The target is a DUF402 domain-containing protein with this sequence: MTPPTTFVRKRKRPTGCGLWPTYQLGTDEYGTWLFTPQHSRHRDGDGAFCEVAQTSPGGPGEHALHLVPRDGWWFATWRPSGVLVADVSTPPVLIGNEWTYVDLELDPYSRPDGSIGTMDWDDLAEARRNGLIDDTEHEAAVAASRTLEDHFTHATEPFGPHGWDRLKAAIALGLPPLTDFGEQPVDVAPL

Its site spans an acidic helix, neighbouring strands bearing both charged and nonpolar side chains, and loops that expose prolines.

The starting minibinder has 64 residues, forming two helices joined by a loop: KLTKKQLEIALKRAKHKYAKAKRLQADPNHIYYPGDKGAPEYIAATIKSQKARIARLKRELKKV

This is the structural model for those sequences.
Amino acid sequence: MTPPTTFVRKRKRPTGCGLWPTYQLGTDEYGTWLFTPQHSRHRDGDGAFCEVAQTSPGGPGEHALHLVPRDGWWFATWRPSGVLVADVSTPPVLIGNEWTYVDLELDPYSRPDGSIGTMDWDDLAEARRNGLIDDTEHEAAVAASRTLEDHFTHATEPFGPHGWDRLKAAIALGLPPLTDFGEQPVDVAPL
Amino acid sequence: KLTKKQLEIALKRAKHKYAKAKRLQADPNHIYYPGDKGAPEYIAATIKSQKARIARLKRELKKV
């Protein structure tokens, strides 16, 4: 049986958004697992459709497993390359058929060479200076990044074998790429 | 609907991200992994999307 389709809407302040389709695989104690097969299309915040194409192992257009946490200020992605990256964000919420979150700039990561860190501290600082994030969001973003780096370092589930096993299982389903979606608007008012 | 101030901030941010991506693309010492935001095709996609975003934001600013 083919899993139901949903969308992820990643919003940027003060404007901009990414939109991509995903299979909703199910919910467990860690949250809701989503999967977008390679060669699926997505729509960036400028209205262009982008094909997610495989140009090399683990490049843009590779399979993507996502986790929407039950309670957390992040949205995580596993890729076949061995890259694990999260968007630190407002807590994702399901609005209609779209998992929606606002990107809060920080991207904690774990890479195949064992390096763990957080990207884009300069973007967070700029967003704060421009009044785009408040003190609560800033504190939550920093805390989420520290928590995820700790989890990546210690392989705290689902960031140990569980997430990688789910990615392998999702790929093995052989789900067709998601290439058809409607005339949904890309730019929406900030949340 | 965004205010003039919000559009100006968005344009500044898009220009910043564009310039950052161009620097990474040109950096011979840049290290990346496939699927990482630092991978060349991801950087190229960022340059393309931010260039388009800059053009759109400039058009929107003319309307206010």

All structures and binding changes here come from computer prediction, not from laboratory measurement. Each design makes one or two swaps in the template, the best binder so far, and a swap always names a binder residue.

The first design combines I9H and R56H. I9, in helix 1, rests against target P14, N130 and L132, while R56, in helix 2, forms salt bridges with target D46 and D187. Predicted affinity decreases relative to the template. H9 only grazes the same patch, and H56 trades its salt bridges for contact with target F49. Poorer nonpolar packing, lost charge pairing or both could be responsible.

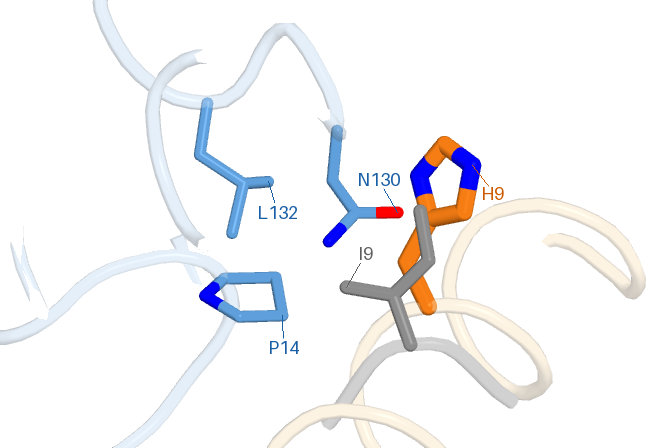
I9H beside target P14, N130 and L132, with the old side chain gray, the new one orange and target residues blue. Only one of the repeated predictions is pictured each time, with dashes for its possible hydrogen bonds; the text follows the consensus of the predictions, so the two can differ.

E41F replaces a helix 2 glutamate that brushes target G59. The swap makes essentially no difference to modelled complex formation. F41 finds no lasting partner, which suggests the position contributes little, although binder Y42 gains a hydrogen bond to the backbone of target G58.

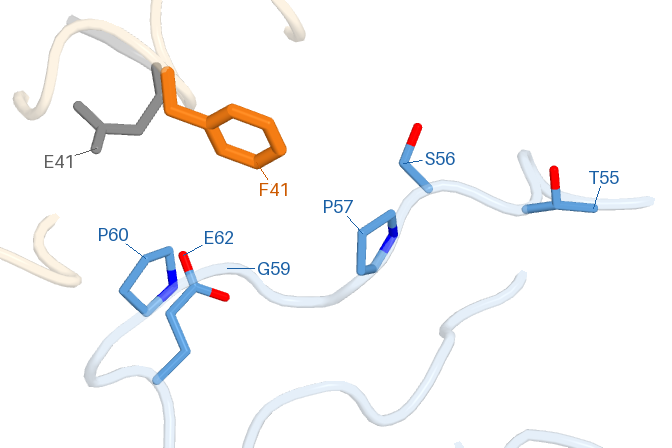
E41F with target P57, G59, P60 and E62.

Y33T and R53K come together. Y33, in the loop, lies against target R111, P112 and D113, hydrogen bonding to the last, and R53, in helix 2, pairs with target D46. Given both swaps, the binder is expected to bind about as well as before. T33 keeps only the R111 contact and K53 loses the salt bridge. A new hydrogen bond from binder R13 to the backbone of target D123 may compensate.

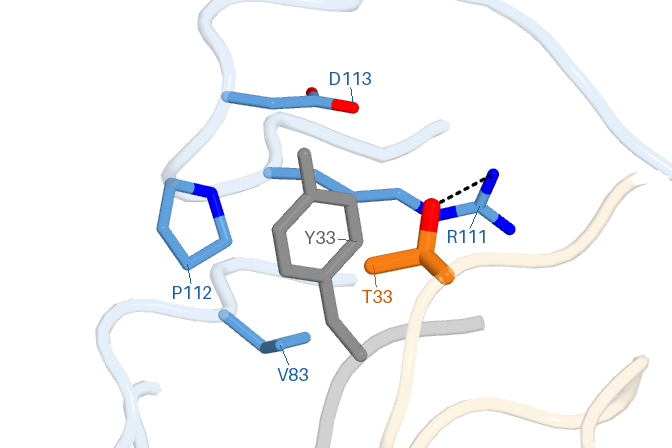
Y33T with target R111, P112 and D113.

K12N and K20L remove two lysines from helix 1. Binder K12 skims target E126, whereas K20 forms salt bridges with target D120, D122 and D123. Predicted binding stays about level. Neither new residue holds a contact, and binder R13 and H16 lose polar links to target E126 and D123, respectively. The contacts do not explain why these losses cost so little.

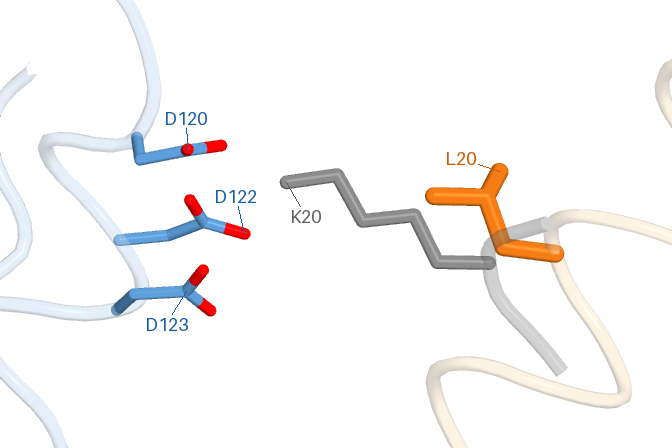
K20L with target D120, D122 and D123.

L2V shortens a residue near the binder's N terminus that touches target T15 and P190. Computed affinity is essentially unaltered. V2 still reaches P190, which may be enough here, although the hydrogen bond from binder H16 to target D123 disappears.

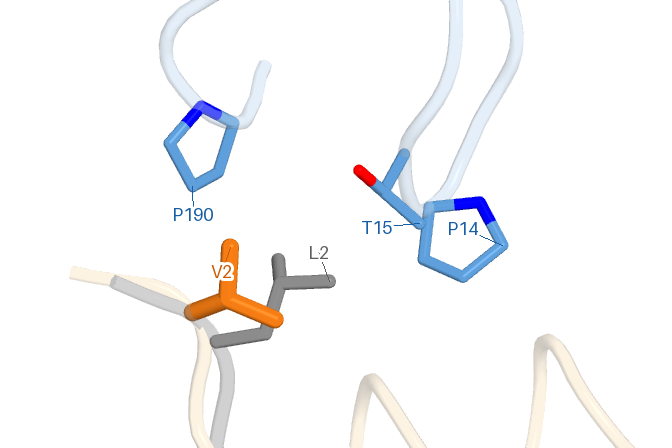
L2V with target P14, T15 and P190.

G38Y, in the loop, is paired with E60L, in helix 2. Neither original residue has a stable contact with the target. This variant's predicted affinity increases, and it becomes the template. Y38 lies against target M119 and D120 and hydrogen bonds to D120, while L60 remains unengaged. Tyrosine, offering a ring for the methionine and a hydrogen bond donor for the aspartate, is the likelier contributor, though this design does not separate the swaps.

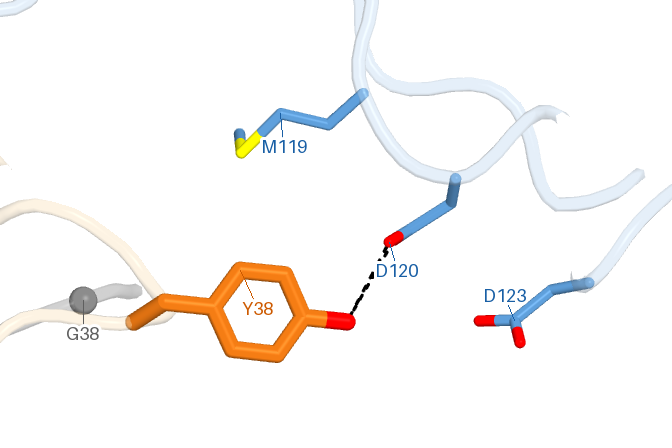
G38Y with target M119, D120 and D123.

I9F and Y33E alter two packing positions: I9 meets target P14, N130 and L132, and Y33 meets target R111, P112 and D113. The modelled consequence for complex formation is a large loss. The binder cannot be placed reliably, so there are no new contacts to interpret. Phenylalanine may be too bulky for its patch, or glutamate may be repelled by target D113.

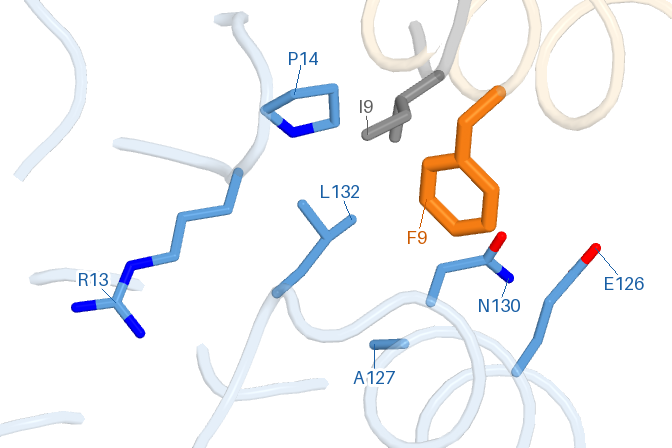
I9F with target P14, N130 and L132.

K37A trims a loop lysine that forms salt bridges with target D107 and D120. With this swap alone, the binder is expected to bind far worse. A37 makes no persistent contact, and a regained backbone hydrogen bond from binder P34 to target S81 does not make up for it. A positive charge between the two aspartates appears to anchor the loop.

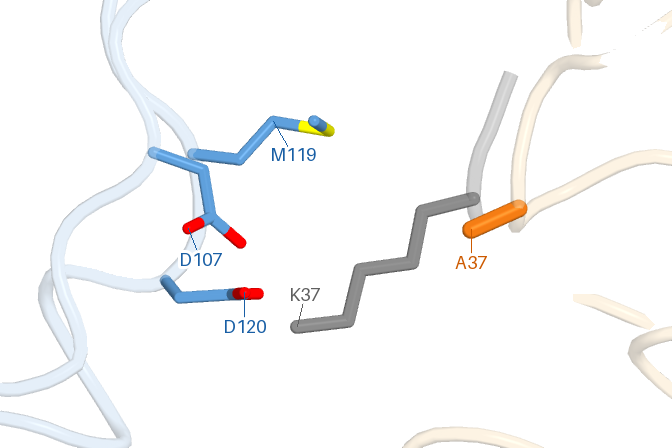
K37A with target D107, M119 and D120.

K12Y and D36Y introduce two tyrosines. Binder K12 sits at the fringe of target E126 and N130, and D36, in the loop, pairs with target R111. Predicted binding drops. Y12 leans on E126, and Y36 touches target M119 and hydrogen bonds to target D107. These contacts may not repay the lost R111 salt bridge and the looser hold of binder H16 and K20 on the acidic helix.

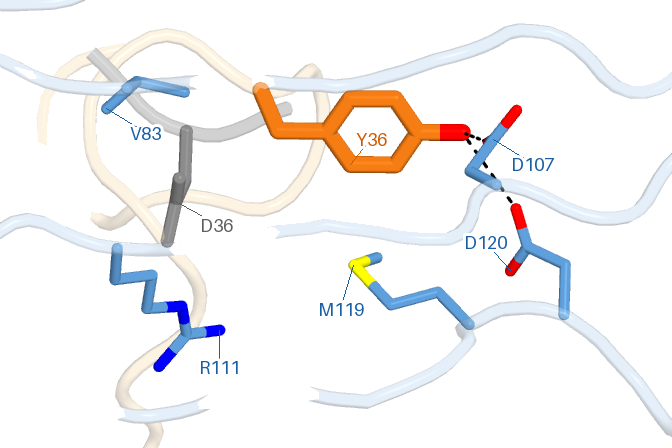
D36Y with target D107, R111 and M119.

T46S and R56Y change two helix 2 residues that have no regular target partner in this template. Computed affinity remains in the same class. Neither replacement engages the target, which probably explains the tolerance, and binder R13 loses its packing against target E126 at no evident cost.

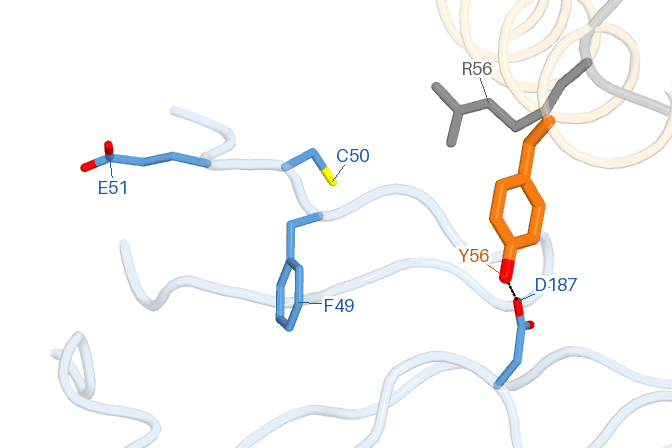
R56Y with target F49, C50, E51 and D187.

K20Y is combined with G35N. K20 pairs with target D120, D122 and D123, while G35, in the loop, has no firm contact. Predicted affinity decreases sharply relative to the template. The binder shifts on the target: N35 hydrogen bonds to target E62, Y20 is unengaged, and binder H16 loses target D123 and E126. Since K20L was tolerated in an earlier pair, lost charge alone is a doubtful explanation; tyrosine's bulk or the loss of a flexible glycine may matter.

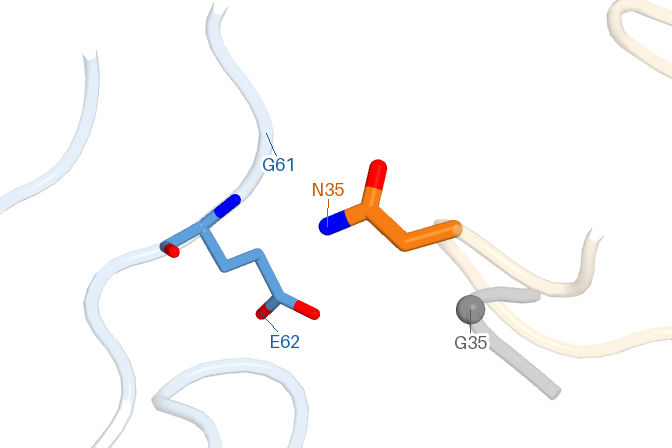
G35N with target G61 and E62.

Y42M replaces a helix 2 tyrosine in marginal contact with target Q54. The result is a gain in modelled complex formation, and the swap joins G38Y and E60L in the template. M42 settles against target P60, suggesting that a flexible nonpolar chain fits this proline-bearing loop better than a rigid ring does.

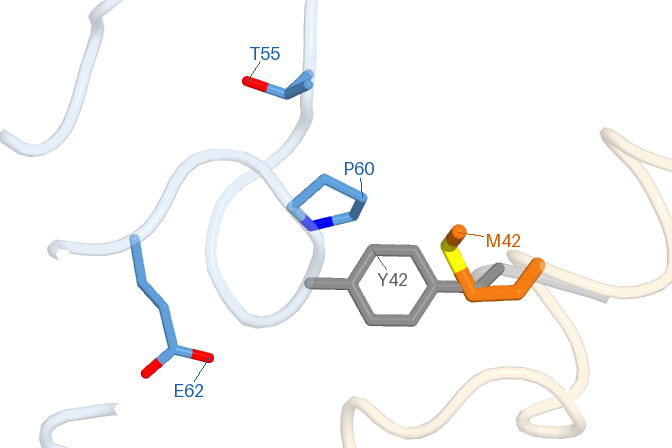
Y42M with target T55, P60 and E62.

G35M and D36L change adjacent loop residues, the unengaged glycine and the aspartate paired with target R111. If the binder is given both, it is predicted to bind worse. M35 contacts target Y109, R111 and M119, and L36 reaches target R79, but binder Y33 comes away from target R111 and P112. As with D36Y, new packing seems a poor exchange for the salt bridge, though neither design changes D36 alone.

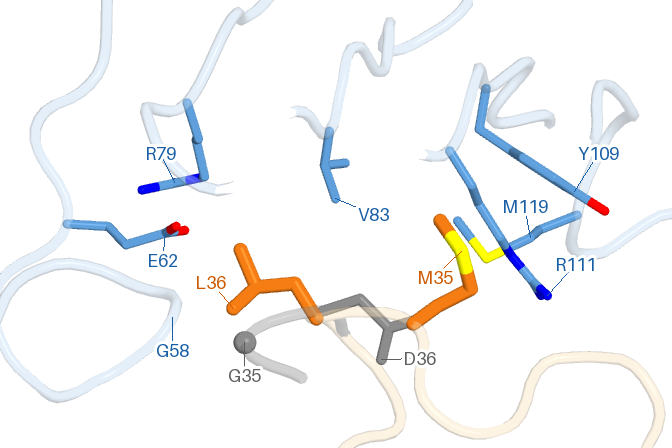
G35M and D36L with target R79, Y109, R111 and M119, the old binder overlaid on the new pose.

K37N and Y38R move the loop's positive charge along by one residue. K37 bridges target D107 and D120, and Y38 contacts target M119 and D120. Predicted binding drops steeply. N37 only brushes D107 and M119, and R38 ends up near target R111. Lost anchoring and repulsion between the arginines are both plausible causes.

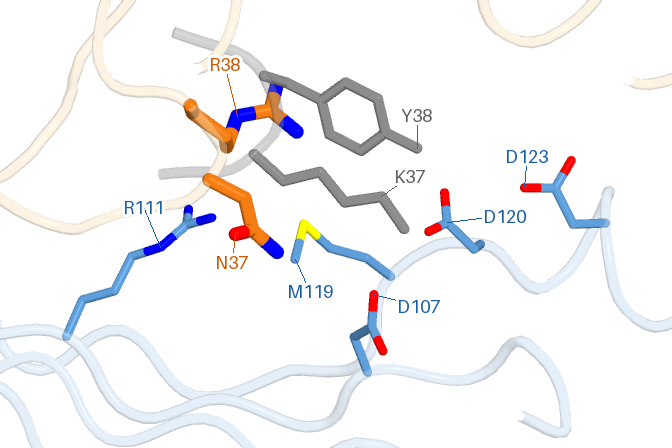
Y38R and K37N with target D107, R111, M119 and D120.

Y38Q changes only the tyrosine that covers target M119 and hydrogen bonds to target D120. Computed affinity is severely compromised. Q38 still touches M119, but hydrogen bonds to target R111 instead, and binder K37 loses its salt bridge to D120. The tyrosine therefore seems to support its neighbour as well as making contacts of its own.

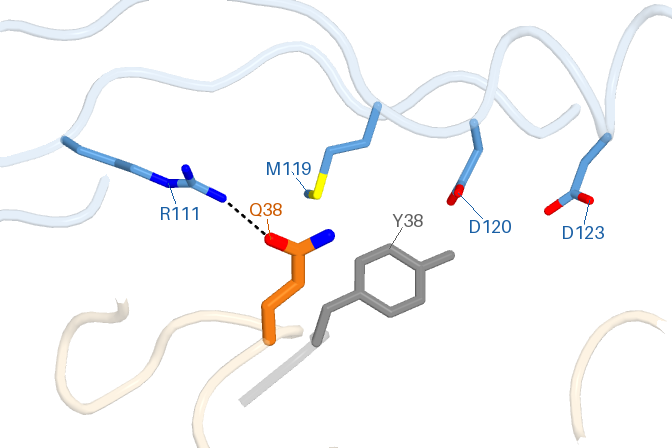
Y38Q with target R111, M119 and D120.

I9V and R53A shrink two side chains: I9 sits against target P14, N130 and L132, and R53 pairs with target D46. This variant's predicted affinity roughly matches the template's, and neither swap is kept. V9 retains the same partners, while A53 loses contact. A smaller branched aliphatic residue apparently suffices at position 9, and the D46 salt bridge again looks dispensable.

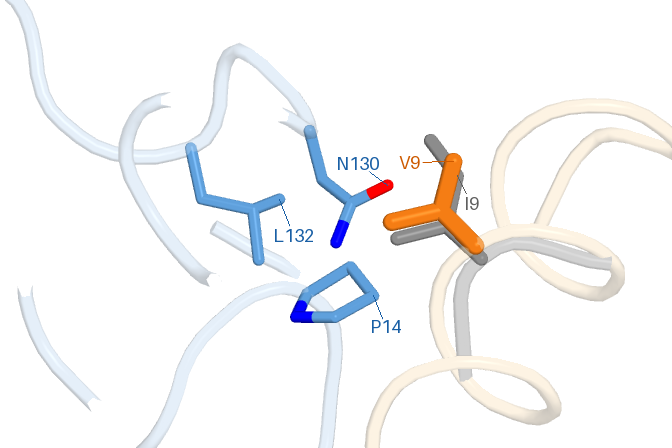
I9V with target P14, N130 and L132.

K37N, now on its own, replaces the lysine between target D107 and D120. Modelled complex formation suffers a large loss. N37 hydrogen bonds to D107 and touches target M119, but forms no salt bridge. Together with K37A, this suggests that the position needs lysine's charge and reach, which a short neutral side chain cannot supply.

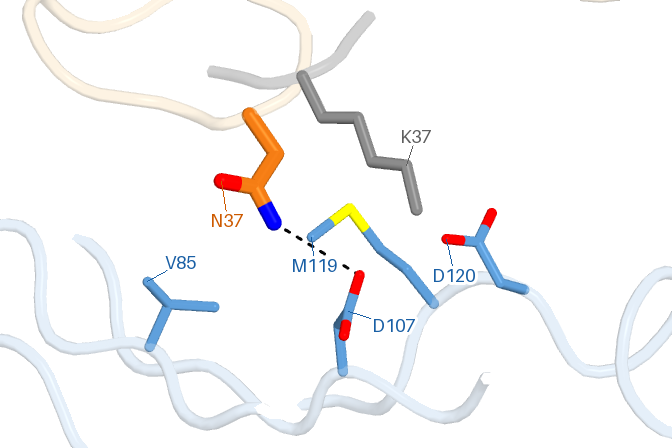
K37N with target D107, M119 and D120.

Q6V and H16F both lie in helix 1. Q6 grazes target P14 and P190, while H16 hydrogen bonds to target D123 and rests against target E126. Given these swaps, the binder is expected to bind better, and both are kept. V6 nestles against the two prolines, F16 lies along target D122, D123 and E126, and binder K17 regains a salt bridge to D123. Closer packing at either position could explain the gain.

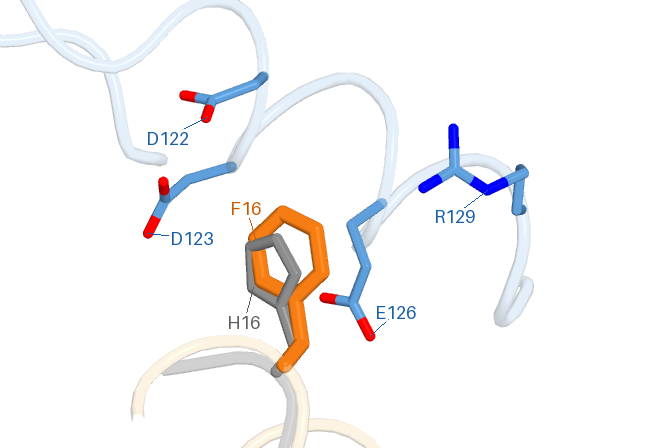
H16F with target D122, D123, E126 and R129.

The best design overall carries Q6V, H16F, G38Y, Y42M and E60L. Its interface is modelled with confidence, and its predicted binding is far better than that of the start. Its sequence is: KLTKKVLEIALKRAKFKYAKAKRLQADPNHIYYPGDKYAPEMIAATIKSQKARIARLKRLLKKV

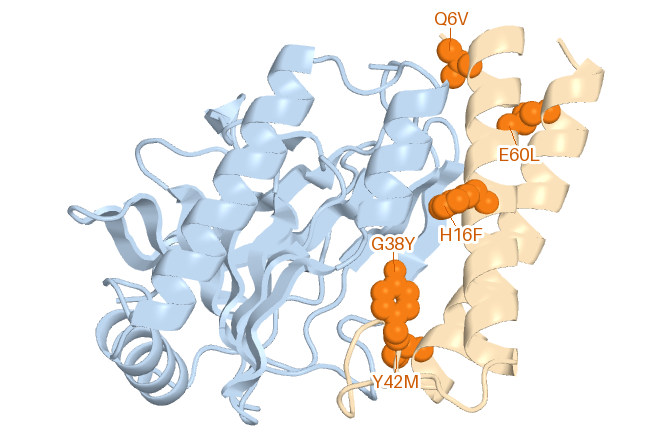
The final complex, with the target pale blue, the binder pale orange and side chains that differ from the start as orange spheres.

The predictions most clearly favor lysine at binder position 37, between target D107 and D120, and tyrosine at 38, against target M119 and D120. They also favor methionine at 42, which meets target P57 in the final complex. Paired swaps give less certain support to branched aliphatic residues at 6 and 9 around target P14, phenylalanine at 16 along the acidic helix, glycine at 35, and aspartate at 36 facing target R111. Binder R13 and K17 both pair with target E105, but are never varied.

Binder positions 2, 41, 46 and 53 tolerate the swaps tried. The predictions argue against short neutral residues at 37 and glutamine at 38. More tentatively, they disfavor arginine at 38, histidine or phenylalanine at 9, glutamate at 33, and larger side chains at 35 and 36, even when those add contacts.